Reading a Mixed Surface: A Nanobody Against a RusA-Family Nuclease

How does one binder satisfy a surface that is greasy in one place and charged in the next? The site studied here joins a helix face carrying leucine, isoleucine and glutamine to a leucine-lined strand, then to a loop with lysine, aspartate and glycines. Oily patches reward nonpolar and aromatic side chains, while the loop offers charge and exposed backbone. The target is a RusA family crossover junction endodeoxyribonuclease from Neisseriaceae; enzymes of this family cut four-way DNA junctions. The structures and rankings below all come from prediction, and none has been tested at the bench.

Target sequence: MILLPYPISTNRYWRTFRGMTVVSKEAKAYKEQVAQIAQLSGCIKHNGDVSIDITLYPKRNKDGSPNAKVMDLDNCLKVVLDALQGVAYDNDKQIKRINARYGQEPKDGGAVFVVIEAFQAV

Starting nanobody sequence: QVQLVETGGGLVQTGGSLRLSCKASGRGLKYFSFGWFRQAPGKERDFVAKISYDGDYTTYADSVKGRFTISRDNASNMVYLLMNNLKPEDTAVYYCAAVVFYPGPLERESYYSYWGQGTQVTVSS

Numbering runs straight along each chain, so it differs from the usual antibody schemes. In the starting model, binder Y31 and F32 (CDR1) lie on the target helix, Y31 touching Q33, Q36, I37 and L40 and F32 touching L40. In CDR2, K50 forms a salt bridge with target D108, and Y57 rests on D108 and G109 while hydrogen-bonding to the backbone of G109. In CDR3, V100 meets L40, F101 fills the pocket around L3, L4, P5 and I37, Y102 touches L3, and P103 sits by K107, D108 and A111, sharing a backbone hydrogen bond with D108. Each candidate below is judged against the incumbent, the best design up to that point.

1. Q: The first candidate carries Y53W in CDR2, exchanging one aromatic ring for a larger one. What happens?
A: The mutation is predicted to be helpful, and W53 joins the incumbent. Y53 only grazes target P5; W53 brushes both P5 and Q33. The contacts remain light, so the likely reason is modest: a larger aromatic surface can reach more of the target.

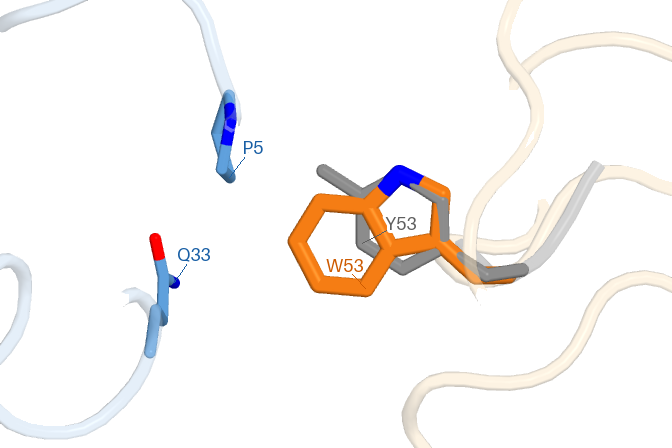
Close-up of Y53W, with the old side chain in gray, the new one in orange and target residues P5 and Q33 in blue. Dashes in these pictures mark polar contacts in a single prediction; a bond that most other predictions lack is treated as absent in the text.

2. Q: Next come Y31M in CDR1 and G104L in CDR3, made together. Does the pair pay off?
A: No, it is predicted to be strongly damaging, and the incumbent stays. M31 still covers target Q33, Q36 and I37 but gives up L40. L104 now leans on K107, where G104 made only slight contact, and W53 settles more firmly on P5 and Q33. The losses may matter more than these gains, since methionine lacks tyrosine's aromatic ring, but the pair cannot show which mutation is at fault.

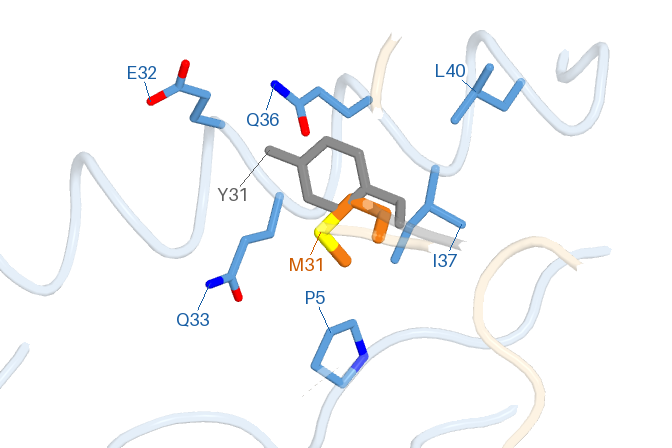
Close-up of Y31M beside target residues P5, E32, Q33, Q36, I37 and L40.

3. Q: Y31L and W53T are tried in one candidate, trimming an aromatic side chain in CDR1 and another in CDR2. How does it rank?
A: Much lower than the incumbent, which is kept. L31 holds on to target Q33 and Q36 but loses I37 and L40, and T53 has no steady partner. Elsewhere Y57 moves onto target R60, with a hydrogen bond to its backbone, and F101 gains A111. A plausible reading is that two smaller side chains leave too little aromatic surface on the helix, though the blame cannot be divided between them.

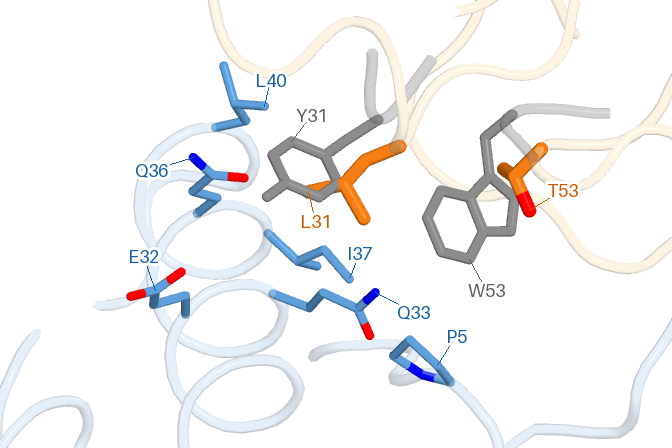
Close-up of Y31L+W53T with target residues P5, E32, Q33, Q36, I37 and L40.

4. Q: E107R reverses a charge in CDR3. Does that matter?
A: Hardly: the mutation is predicted to be tolerated, ranking about level with the incumbent, and it is not carried forward. Neither E107 nor R107 makes a steady contact with the target, which fits the flat result.

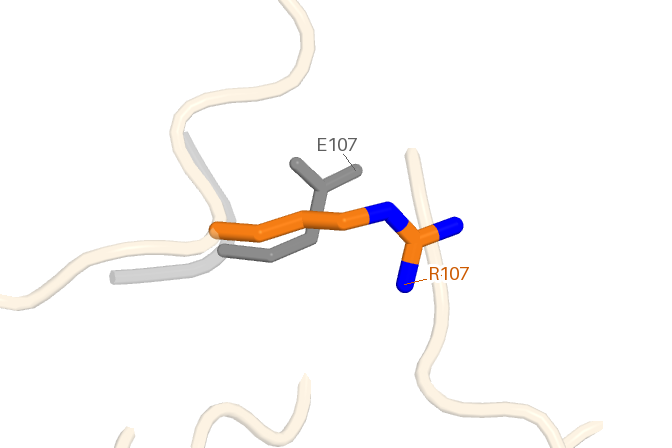
Close-up of E107R, where no target residue is close enough to be drawn.

5. Q: Y57R puts a positive charge in CDR2, close to the acidic D108 of the target. Is the charge worth the exchange?
A: It is predicted to be harmful, so Y57 stays. R57 still lies against D108 but no longer touches G109, and the hydrogen bond to G109's backbone is gone. Opposite charge alone apparently does not make up for the lost contacts.

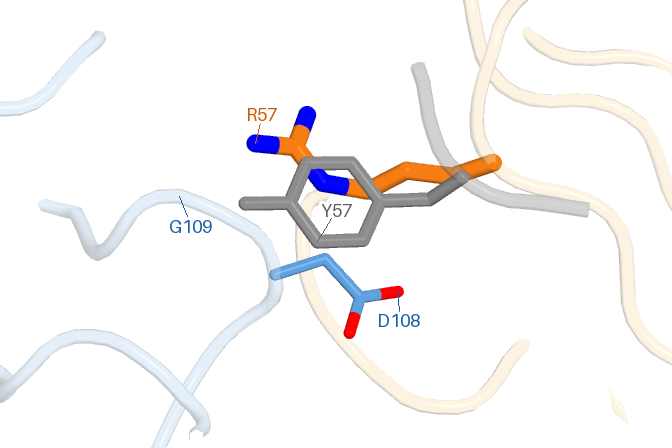
Close-up of Y57R with target residues D108 and G109.

6. Q: V100M lengthens a nonpolar side chain in CDR3. Does more reach mean a better design?
A: Quite the reverse; this candidate ranks far lower, and V100 is retained. M100 does touch more of the target, meeting I37, L40 and S41 where V100 met only L40. Yet Y31 and F32 both lose their hold on L40. The longer side chain probably crowds its neighbors off that leucine.

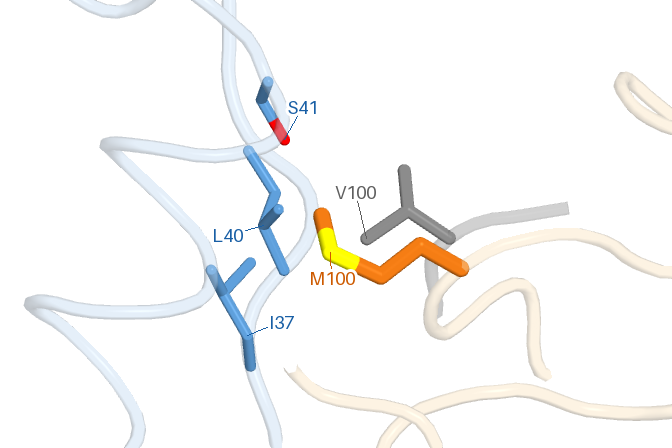
Close-up of V100M with target residues I37, L40 and S41.

7. Q: F32Y in CDR1 and D56K in CDR2 arrive together, one adding a hydroxyl and the other reversing a charge. Where does the pair land?
A: Ahead: the combination is predicted to be advantageous, and both mutations enter the incumbent. Y32 keeps the contact with target L40 that F32 had, while position 56 has no steady contact before or after. The contacts therefore do not explain the gain, nor do they show which mutation brings it.

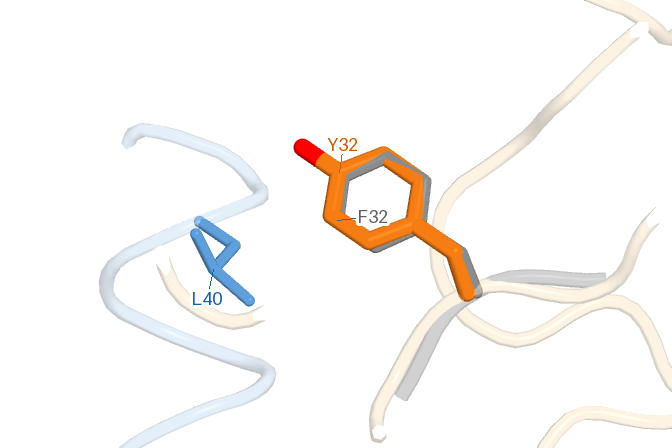
Close-up of F32Y with target residue L40.

8. Q: Y111D swaps an aromatic residue for an acidic one, late in CDR3. Is the change felt?
A: Barely, if at all. It is predicted to be harmless, about equal to the incumbent, which is left unchanged. Neither Y111 nor D111 has a steady target contact, so there is little at the interface to gain or lose.

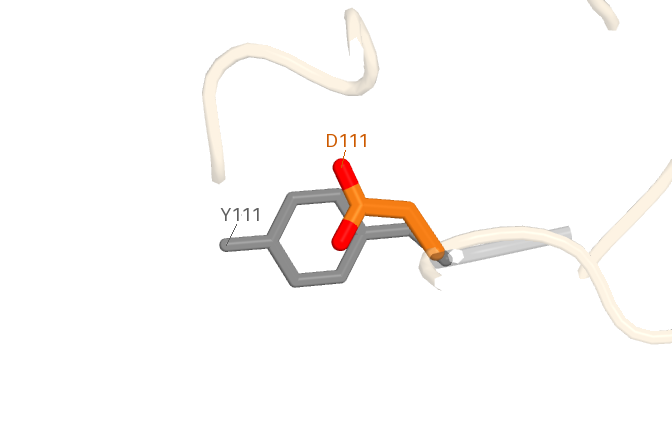
Close-up of Y111D, where no target residue is close enough to be drawn.

9. Q: Y57G removes the whole side chain at a CDR2 position already tested with arginine. What does that cost?
A: A great deal: the mutation is predicted to be severely damaging, and Y57 remains. G57 has no steady contact, so the packing on target D108 and G109 disappears along with the hydrogen bond to G109's backbone. The salt bridge between binder K50 and D108 is lost too. With no side chain, glycine cannot replace what tyrosine supplied here.

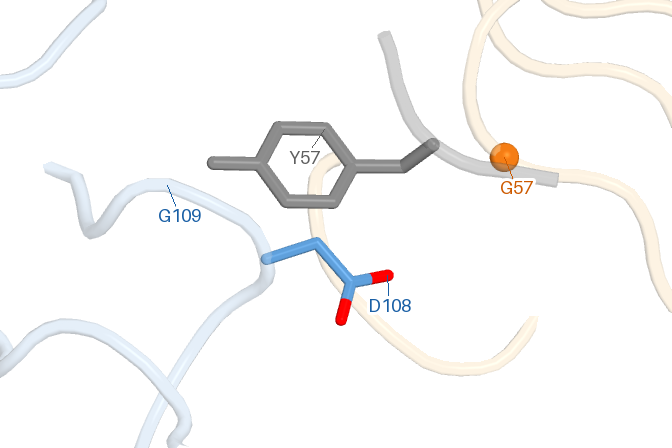
Close-up of Y57G with target residues D108 and G109.

10. Q: G28T in CDR1 is paired with P103I in CDR3. Can the loop accept the change?
A: The pair ranks far lower, and the incumbent holds. T28 adds no more than a light touch on target Q36 to the one on L40. The larger shift is at 103: P103 rests on K107 and A111 and shares a backbone hydrogen bond with D108, whereas I103 has only L3. Losing the charged loop is a likely cause, although the two mutations were not separated.

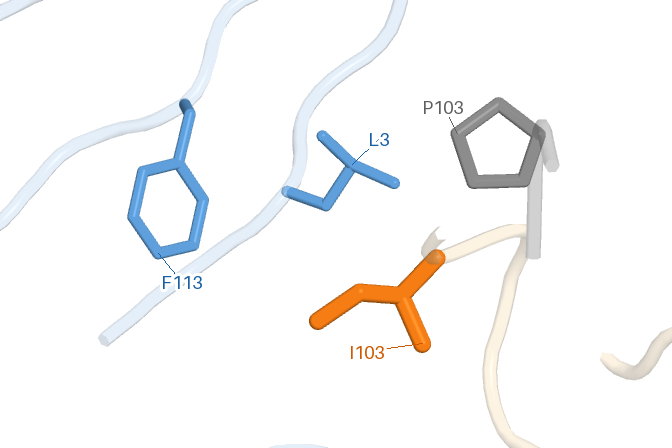
Close-up of P103I, with the old binder laid onto the new pose, showing target residues L3 and F113.

11. Q: Y31F removes a hydroxyl in CDR1 while P103F puts an aromatic ring in CDR3. Does the added bulk help?
A: No; the candidate is predicted to be markedly harmful and is set aside. F31 keeps all four helix contacts of Y31. F103 keeps K107, A111 and the backbone hydrogen bond with D108, and adds L3, L4 and P5. The only listed loss is Y32's contact with L40. That seems too little to account for so large a drop, so the cause stays open.

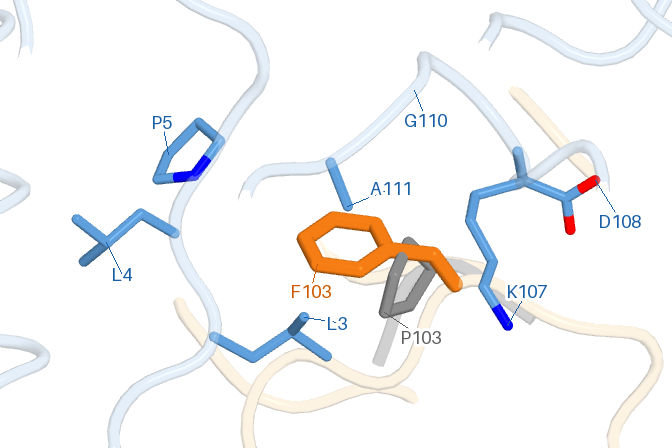
Close-up of P103F with target residues L3, L4, P5, K107, D108, G110 and A111.

12. Q: Y102G strips a large side chain from the middle of CDR3. What follows?
A: A large gain: the mutation is predicted to be highly advantageous, and G102 joins the incumbent. In the incumbent model Y102 no longer has a steady target contact, so little is given up directly. Nearby, F101 now also rests on target A111, and the backbone of G104 hydrogen-bonds to K107. Perhaps the smaller residue lets the rest of the loop settle closer.

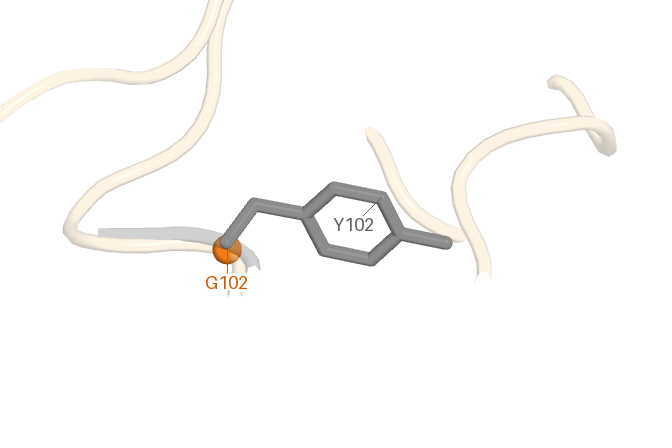
Close-up of Y102G, where no target residue is close enough to be drawn.

13. Q: G102Y restores the tyrosine, this time beside Y111E. Does the candidate keep pace?
A: It falls far behind, and G102 stays. Neither Y102 nor E111 makes a steady contact, but P103 loses target L3 and G104 loses its backbone hydrogen bond to K107. Bulk at 102 is the likelier culprit, given what Y102G did alone, though Y111E was not tested by itself.

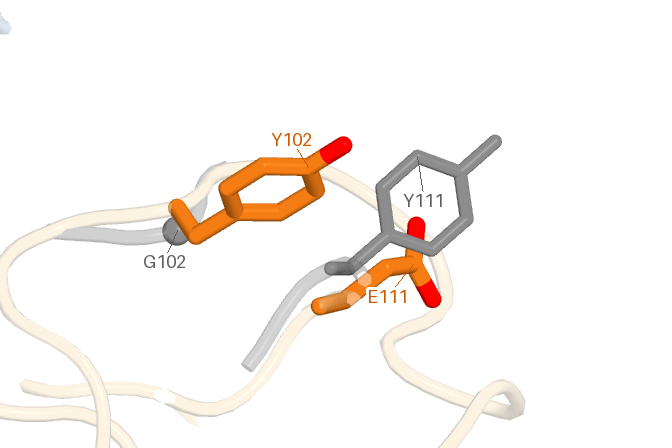
Close-up of G102Y+Y111E, where no target residue is close enough to be drawn.

14. Q: Y31Q and P103R place polar and charged side chains at two contact positions. How do they fare?
A: Badly: the pair is predicted to be highly damaging, and the incumbent stands. The model gives no dependable placement for this candidate, so its new contacts cannot be read. What is at stake is clear from the incumbent, where Y31 covers Q33, Q36, I37 and L40 and P103 covers L3, K107 and A111. One possible factor is that R103 would bring positive charge near target K107, but the mutations are not separated.

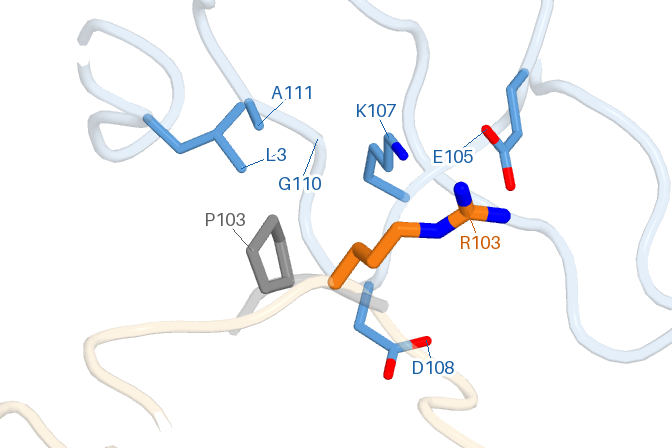
Close-up of P103R, laid onto the earlier design's pose, with target residues L3, E105, K107, D108, G110 and A111.

15. Q: Y31S and Y57R are combined, replacing a tyrosine in CDR1 and another in CDR2. Can hydrogen bonds make up for lost rings?
A: Apparently not; the candidate ranks far lower, and the incumbent is kept. S31 hydrogen-bonds to target Q33 and Q36 but leaves I37 and L40 uncovered. R57 again keeps D108 and loses G109, while P103 and G104 both lose K107. Serine is probably too small to cover the greasy part of the helix. Y57R was already harmful alone, so Y31S cannot take all the blame.

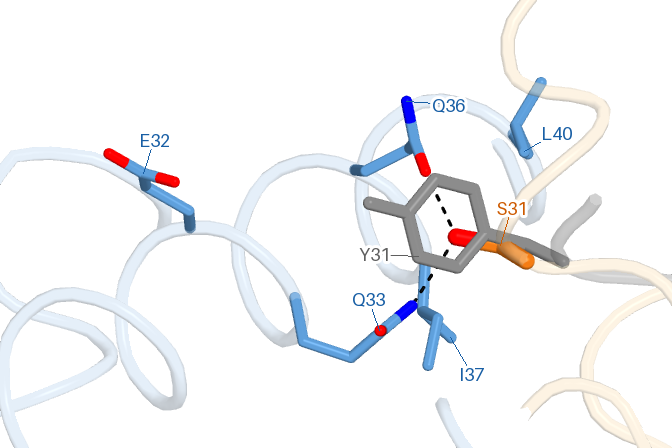
Close-up of Y31S with target residues E32, Q33, Q36, I37 and L40.

The overall best is therefore the incumbent after Y102G, which carries Y53W+F32Y+D56K+Y102G and is predicted to rank far above the start.

Final nanobody sequence: QVQLVETGGGLVQTGGSLRLSCKASGRGLKYYSFGWFRQAPGKERDFVAKISWDGKYTTYADSVKGRFTISRDNASNMVYLLMNNLKPEDTAVYYCAAVVFGPGPLERESYYSYWGQGTQVTVSS

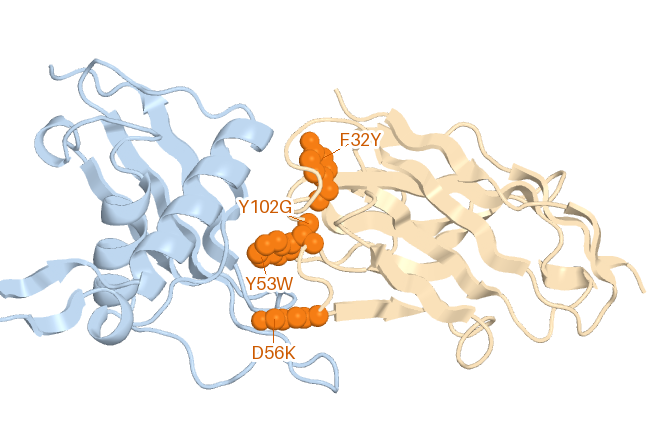
The whole final complex, with the target in pale blue, the binder in pale orange and the side chains that differ from the start as orange spheres.

What does this target want from a binder? On the helix, the predictions favor aromatic residues: Y31 across Q33, Q36, I37 and L40, with Y32 beside it on L40. Every replacement at 31 ranks far lower, but always alongside another mutation, so the case for tyrosine is strong rather than proven. W53 is favored over tyrosine near Q33. At the charged loop, K50 pairs with D108, and Y57 supplies both a ring and a hydrogen bond to the backbone of G109; arginine and glycine each do worse there when tested alone.

In CDR3, the predictions favor a compact V100, a small G102 and P103, while F101, never varied, fills the greasy pocket of L3, L4, P5, I37 and A111. Isoleucine, phenylalanine and arginine at 103 all appear in losing pairs, so proline is the safer choice, not a settled one. Positions 107 and 111 look permissive to the single changes tried. The things to avoid are extra length at 100, bulk at 102 and the loss of the tyrosine at 57. More contacts do not guarantee a better design: V100M gains some and still ranks far lower.